User: A tyrosine on a strand, flanked by helices and an arginine-bearing loop, marks this site on a NodB homology domain-containing protein from Thermogemmatispora.

The target sequence is: MEDFTLQGYRQLLSAFASRGYRCSLFDALEERLASGERILLLRHDIDISLKAALEIARVEHELGFQATYFVMLSSPFYNVLSTESARLLEQIHNYGHDIALHIDLQDYHGQRLDVAQEIAILAHFYPYVKRDIASVHSPRTLSSIPVEEARPIYRVYHLAQRGDLAYISDSTGRWRYGHPLQSAAFREKKAIQLLTHPIWWVAEGATPRQKLESWLYRSYEGNLELAKTFLPKLFGQQEVETT

The starting 77-residue minibinder is: MVTAEEIAKMLAEGATEEEIKDITKFLNDFERVTKILKEANENSDDEDEYEDEESYIRAMAKIRKENEREEERRRRR

Predicted complex (target, then binder):
Amino acid sequence: MEDFTLQGYRQLLSAFASRGYRCSLFDALEERLASGERILLLRHDIDISLKAALEIARVEHELGFQATYFVMLSSPFYNVLSTESARLLEQIHNYGHDIALHIDLQDYHGQRLDVAQEIAILAHFYPYVKRDIASVHSPRTLSSIPVEEARPIYRVYHLAQRGDLAYISDSTGRWRYGHPLQSAAFREKKAIQLLTHPIWWVAEGATPRQKLESWLYRSYEGNLELAKTFLPKLFGQQEVETT
Amino acid sequence: MVTAEEIAKMLAEGATEEEIKDITKFLNDFERVTKILKEANENSDDEDEYEDEESYIRAMAKIRKENEREEERRRRR
Repeated sequence: MEDFTLQGYRQLLSAFASRGYRCSLFDALEERLASGERILLLRHDIDISLKAALEIARVEHELGFQATYFVMLSSPFYNVLSTESARLLEQIHNYGHDIALHIDLQDYHGQRLDVAQEIAILAHFYPYVKRDIASVHSPRTLSSIPVEEARPIYRVYHLAQRGDLAYISDSTGRWRYGHPLQSAAFREKKAIQLLTHPIWWVAEGATPRQKLESWLYRSYEGNLELAKTFLPKLFGQQEVETT
Repeated sequence: MVTAEEIAKMLAEGATEEEIKDITKFLNDFERVTKILKEANENSDDEDEYEDEESYIRAMAKIRKENEREEERRRRR
């Protein structure tokens, strides 16, 4: 059975709901863990596509789940400050999800913006952004970060590092340490932090490579259509009049 | 090592001294795991080795739990 599809994600969340899991956001997490609730903390790192993120966000909303969407200022695949991105983020936010910064520290070595500066930029354009949490794109870079920059990152990871949450992710489009529903944490009804990347669930293909290739081809076609609209004379088309 | 300037800035931003200590320990554990994973990758013939976030979190949690057990044994002597 294909595991990484929108239907598969719907089935995964439904299984957690049937097991009695309740979703939490970061603000309420420590209190709800202390009360003994069976918690699912959902995270998404958005490396590639906000459109894919919105599709996942809609499924979560329909099933009564909330998640935190970590988005990049520096993604090579999307401009988070574009008008289209603003519309996508607003829709994700309106579904009841939190939005926060996803940092790639390697891109800014030297005179880079620090973590607080990146958060401030994102929050300037999107005031609903969480300012007290941030996720990291390349975990090996954390070893070089000053302690004063680490507080938002620490808040995302420290409970899992302490063992208060089991940590499970679909990084690189696979379940490296086994399927979430086959985990000891799921069998024992323990709290879980689940990281997923929407592209693996939305893009077509049998493998992560095929999914990325499929998405790239679709992105090329989309960009070509935008170019035709933006520069119609280059493509032998009439200019579109806007009022 | 955390500097006095870094501590003062974090206190001014609302962090507690306990939180600063926890963050410092979190970063130190991350650094230790990074070194362990780099050594494992350098000694591996497997080109598929990948250091991901879950691997880091699992390694740090294991180290923290073993340190807690060792400290508990020492208190019982």

What is the evidence for each mutation's effect?

Expert: Both the structures of the complexes and the binding outcomes scored from them are computed, not measured. Each design mutates the parent, meaning the best binder so far.

User: What do L27A, M60E and R64E do?

Expert: They are predicted to diminish binding greatly. In binder helix 2, Leu27 rests against target Ile145, Val147 and Ala150, whereas alanine meets only Tyr154. In helix 3, the glutamates give up packing against target Gln161 and Arg162. Both helices probably suffer from lost packing.

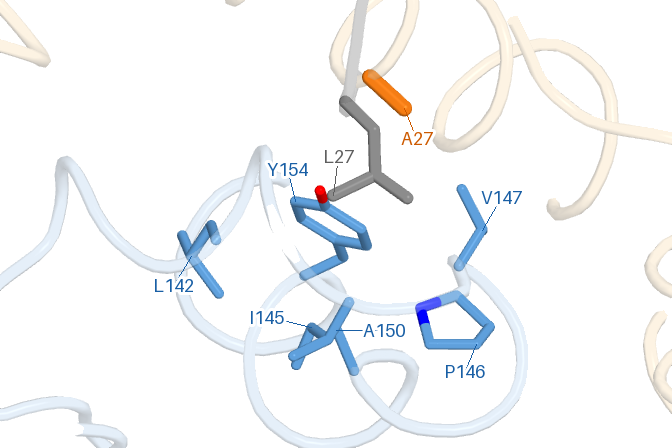
L27A is shown near target Ile145, Val147 and Ala150, with the old side chain gray, the new one orange and target residues blue. The close-ups each come from a single predicted structure, whose polar contacts are dashed; the text goes by what most predictions agree on, which may be fewer bonds.

User: And E13D, I23A and E53L?

Expert: This design ranks far lower, and its placement is unreliable. The parent's Ile23 contacts target Val147, Arg151 and Tyr154, while its Glu53 pairs with target Arg43 and hydrogen-bonds to Tyr157 and Tyr167. Alanine offers less surface, and leucine cannot form those bonds.

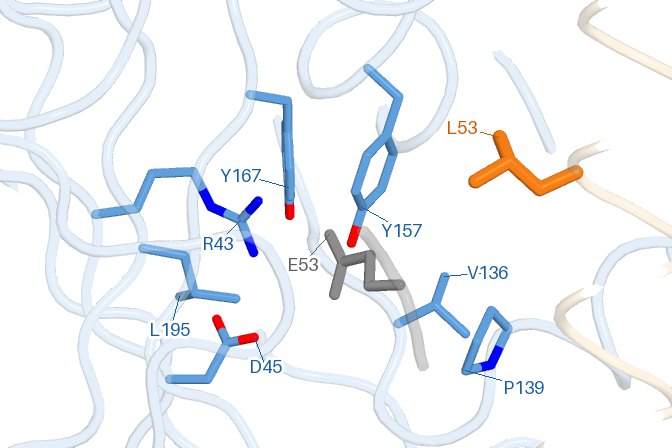
E53L is overlaid on the parent's pose near target Arg43, Tyr157 and Tyr167.

User: How about E6Q, D22Y and F26I?

Expert: They are predicted to be deleterious. Binder Gln6 replaces a like-charge encounter with target Glu148 with a hydrogen bond, and Tyr22 keeps the contact with target Tyr154. However, binder position 26 leaves target Leu142, Tyr154 and Tyr157 for Gln161, suggesting that its ring suits that patch better.

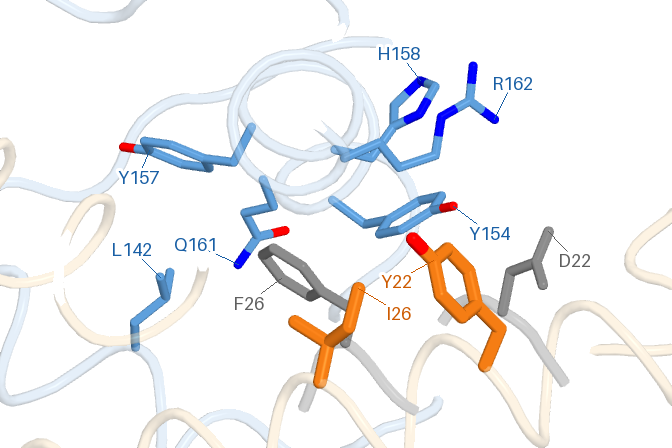
F26I and D22Y appear with target Leu142, Tyr154, Tyr157 and Gln161.

User: What if F26I comes with E6K and R58L?

Expert: The result is inferior by the score. Binder Lys6 forms a salt bridge with target Glu148, and Leu58 stays against target Tyr177. The binder's Ile26 again misses target Leu142 and Tyr157, making it a suspect, though it is not tested alone.

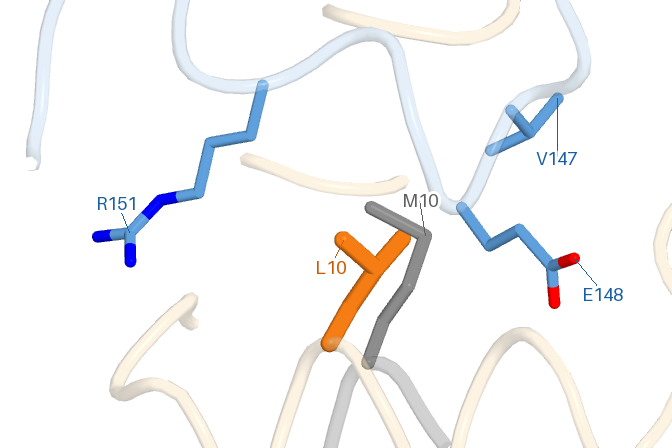
F26I is drawn beside target Tyr154, Tyr157 and Gln161.

User: What follows from M1G, M10L, Y50L and Y56W?

Expert: They are predicted to be neutral, so the parent stays. Binder Leu10 still covers target Val147 and Glu148, and Trp56 still covers target Pro139 and Arg140, as similar side chains might. Binder positions 1 and 50 make little or no contact.

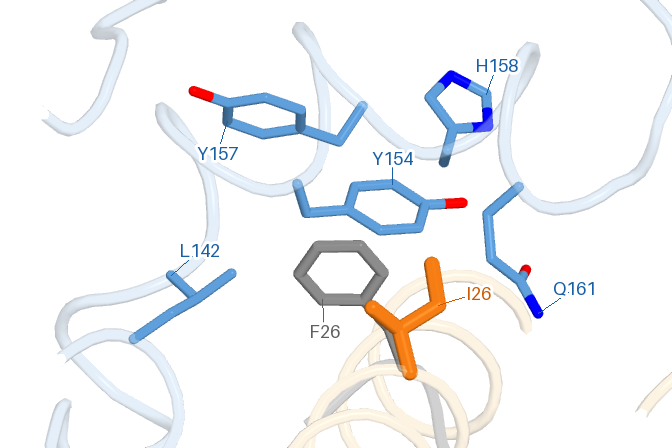
M10L is shown with target Val147 and Glu148.

User: And E13L, F30K and E51F?

Expert: The design ranks much lower. Binder Leu13 gains a backbone hydrogen bond to target Arg151, and Phe51 leans on target Arg140. But binder position 30 abandons target Pro139 and Leu142 for Ser143, plausibly because charged lysine suits their nonpolar surface poorly.

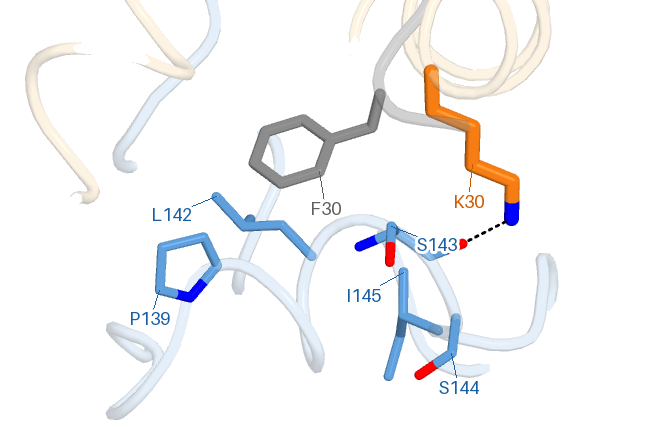
F30K appears near target Pro139, Leu142 and Ser143.

User: What about Y50L, E53D and I57M?

Expert: These are predicted to boost binding and are carried forward. The binder's shorter Asp53 loses the bridge to target Arg43, but escapes the like-charged Asp45 and hydrogen-bonds to Tyr167, Ser169 and Ser171. Binder Met57 adds target Gln161 to its packing, while Leu50 stays peripheral. No single mutation can take the credit.

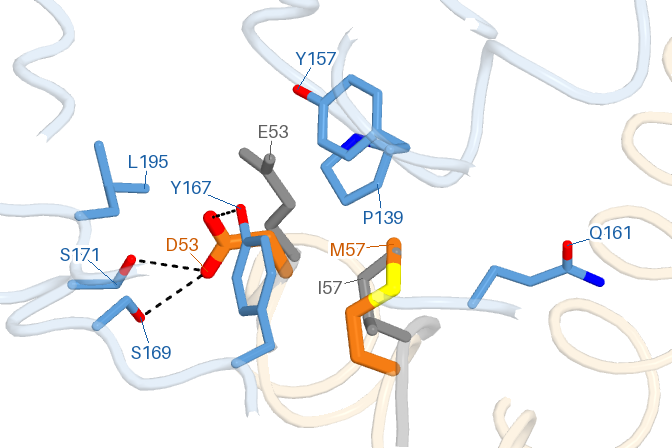
E53D and I57M are drawn with target Gln161, Tyr167, Ser169 and Ser171.

User: How do E19I, D22E, I23Y and E54Y fare?

Expert: They are far inferior by the score, with no dependable binding arrangement. Isoleucine cannot keep binder Glu19's salt bridge to target Arg151. The bulky tyrosines may also crowd snug positions, 23 against target Tyr154 and 54 against target Tyr167, Ile168 and Tyr177.

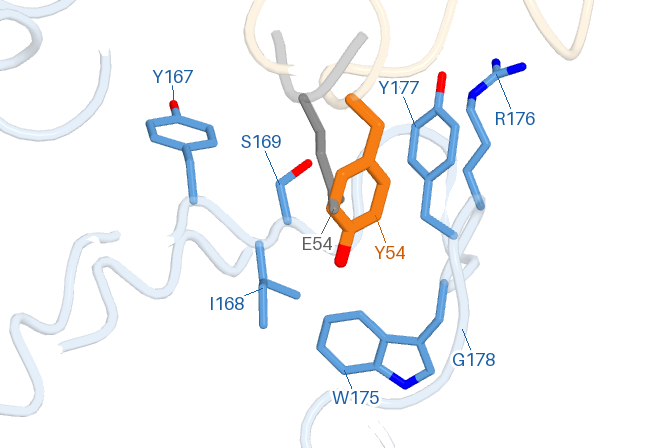
E54Y is superimposed on the parent's pose beside target Tyr167, Ile168 and Tyr177.

User: And E6Q, E49I and E54Q?

Expert: This design ranks higher and becomes the parent. Binder Gln6 hydrogen-bonds to target Glu148, probably relieving repulsion. Its Gln54 keeps the bond to target Ser169's backbone, so that contact needs no charge, and Ile49 only grazes the target.

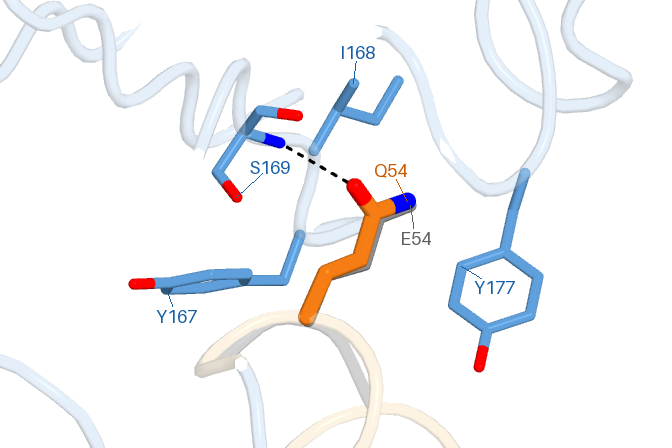
E54Q is shown with target Ile168, Ser169 and Tyr177.

User: What happens with Q6N, D29Y and L50Q?

Expert: Predicted binding diminishes sharply, and the binder's position is uncertain. Asparagine may be too short to reach target Glu148, and tyrosine may disrupt binder Asp29's hydrogen bond to target Gln161.

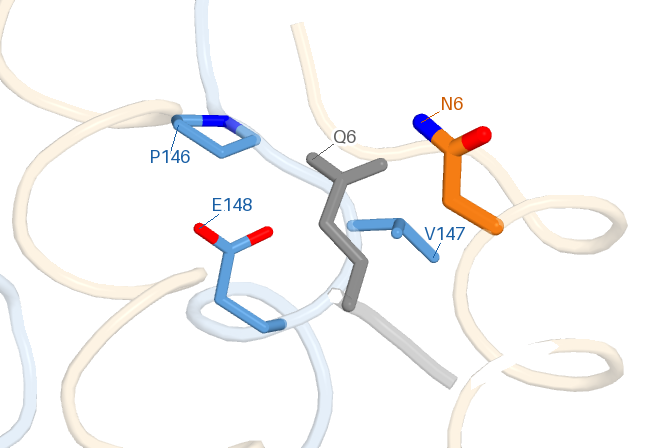
Q6N is overlaid on the parent's pose near target Val147 and Glu148.

User: What of E13R, G14M and E31L?

Expert: The design ranks lower. Binder Met14 and Leu31 gain packing against target Arg151 and Ser143, respectively. Yet binder positions 13 and 14 lose their backbone hydrogen bonds to that arginine, and Gln6 loses its bond to target Glu148, which may outweigh the gains.

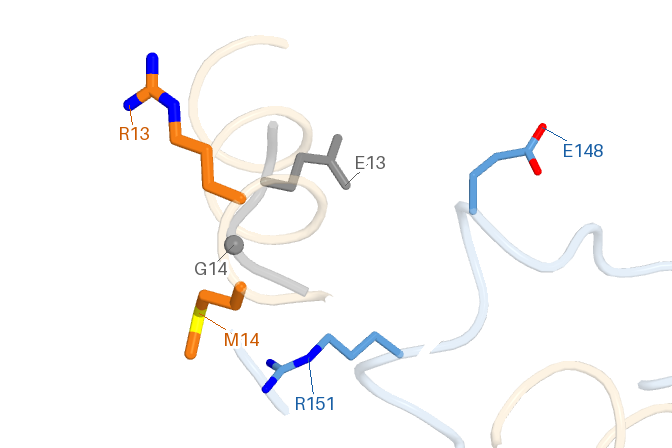
G14M and E13R appear beside target Glu148 and Arg151.

User: And E51D, D53E, S55T and M57I?

Expert: They rank about level with the parent, which stays. Binder Glu53 again meets both Arg43 and Asp45 of the target, and Ile57 loses target Gln161. Binder Asp51 and Thr55 keep target Arg140 and Tyr177, respectively. Since two earlier mutations are reversed here, both positions seem to allow some latitude.

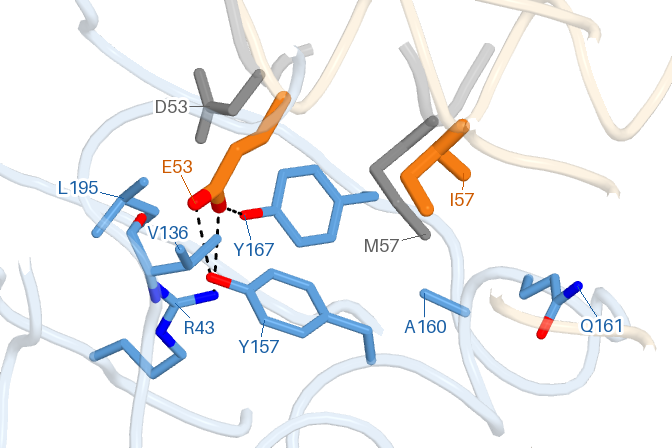
D53E and M57I are shown with target Arg43, Tyr157, Ala160 and Tyr167.

User: How about L27M, D48E, E51D and R64Y?

Expert: Together they are predicted to be beneficial, and all are kept. Binder Met27 trades target Val147 for Leu142 while retaining Ala150. In the binder's loop, the longer Glu48 reaches target Arg174 and Arg176 with salt bridges, although Asp51 loses the one to target Arg140. Binder Tyr64 lies against target Gln161 and Arg162. Packing and charge pairing may both contribute.

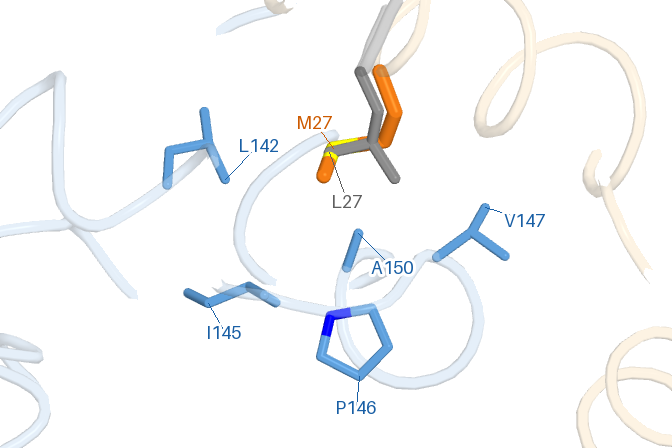
L27M is drawn with target Leu142, Val147 and Ala150.

User: What do D22S, L50F, D52W and D53K do?

Expert: They are predicted to be strongly deleterious. Binder Trp52 swaps a salt bridge with target Arg176 for packing around Pro139. Binder Lys53 pairs with target Asp45 but forfeits hydrogen bonds to Tyr167, Ser169 and Ser171. Those polar losses are plausible causes, since binder Ser22 keeps its contact and Phe50 remains marginal.

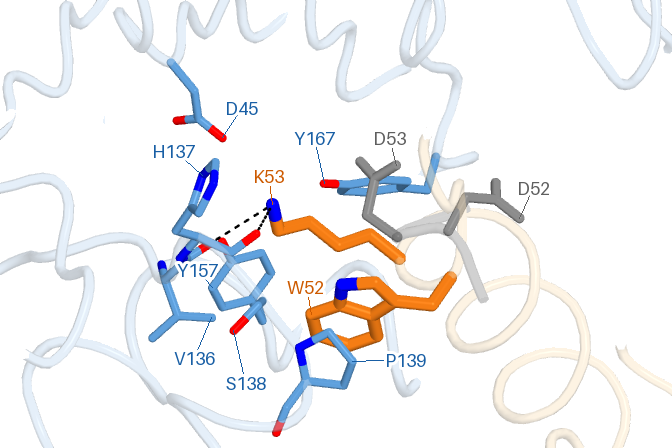
D53K and D52W appear with target Asp45, Val136, Pro139 and Tyr167.

User: And E13Q, F30N and E31P?

Expert: This design ranks far below the parent and cannot be placed reliably. Asparagine removes the binder ring covering target Pro139, Leu142 and Ser143, and proline may distort binder helix 2.

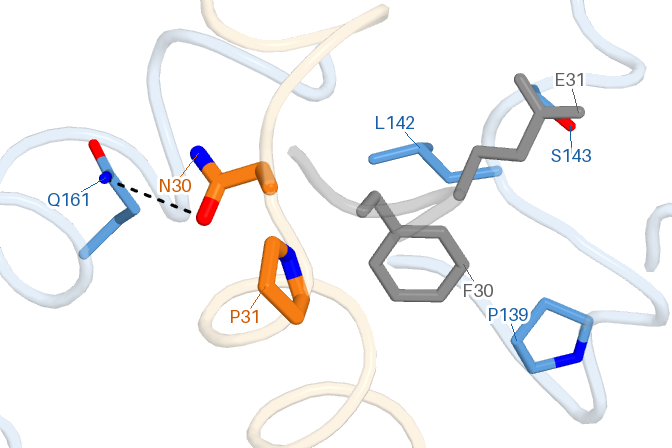
F30N and E31P are laid over the parent's pose near target Pro139, Leu142 and Ser143.

User: What about M10Q, E13Q, D29E and F30A?

Expert: They are predicted to diminish binding. Binder Gln10 loses target Val147, and Ala30 loses target Pro139. The reduced nonpolar contact may be responsible, as binder Glu29 still bonds to target Gln161 and Gln13 adds a bond to target Glu148's backbone.

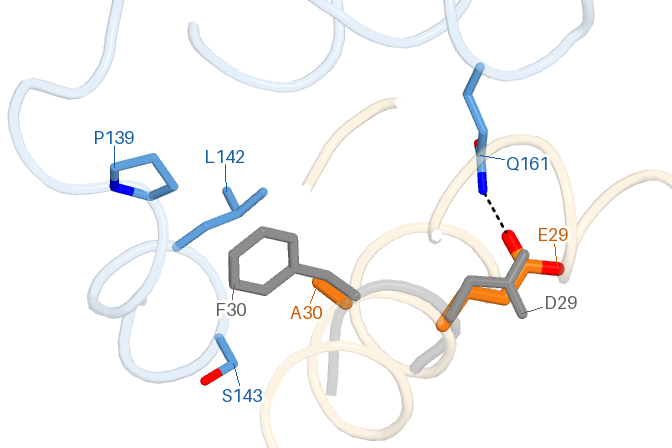
F30A and D29E are shown with target Pro139, Leu142 and Gln161.

User: Which design is best overall?

Expert: The one carrying E6Q, L27M, D48E, E49I, Y50L, E51D, E53D, E54Q, I57M and R64Y. It ranks far higher than the start, and its interface is predicted with confidence.

Its sequence is: MVTAEQIAKMLAEGATEEEIKDITKFMNDFERVTKILKEANENSDDEEILDDDQSYMRAMAKIYKENEREEERRRRR

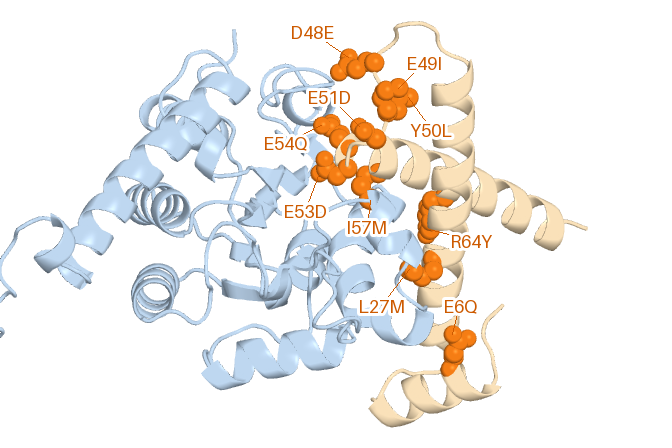
The final complex shows the target in pale blue and the binder in pale orange, with side chains that differ from the start as orange spheres.

User: What does this target want from a binder?

Expert: The predictions favor large nonpolar side chains along binder helix 2: Ile23, Phe26, leucine or methionine at 27, and Phe30. These cover target Pro139, Leu142, Ala150, Tyr154 and Tyr157. In binder helix 3, they favor an acid at 53, glutamine or glutamate at 54, and methionine or isoleucine at 57, all gathered around target Tyr167.

At the edges, they favor binder acids at 19, 48 and 52 facing target arginines, glutamine at 6 facing target Glu148, and a hydrogen-bond partner at 29 for target Gln161.

Because the mutations come in groups, each preference is an inference. The lower-ranked designs suggest avoiding small or polar replacements on helix 2's nonpolar face, proline within that helix, aromatic rings at binder positions 23, 29, 52 and 54, and a positive charge at 53.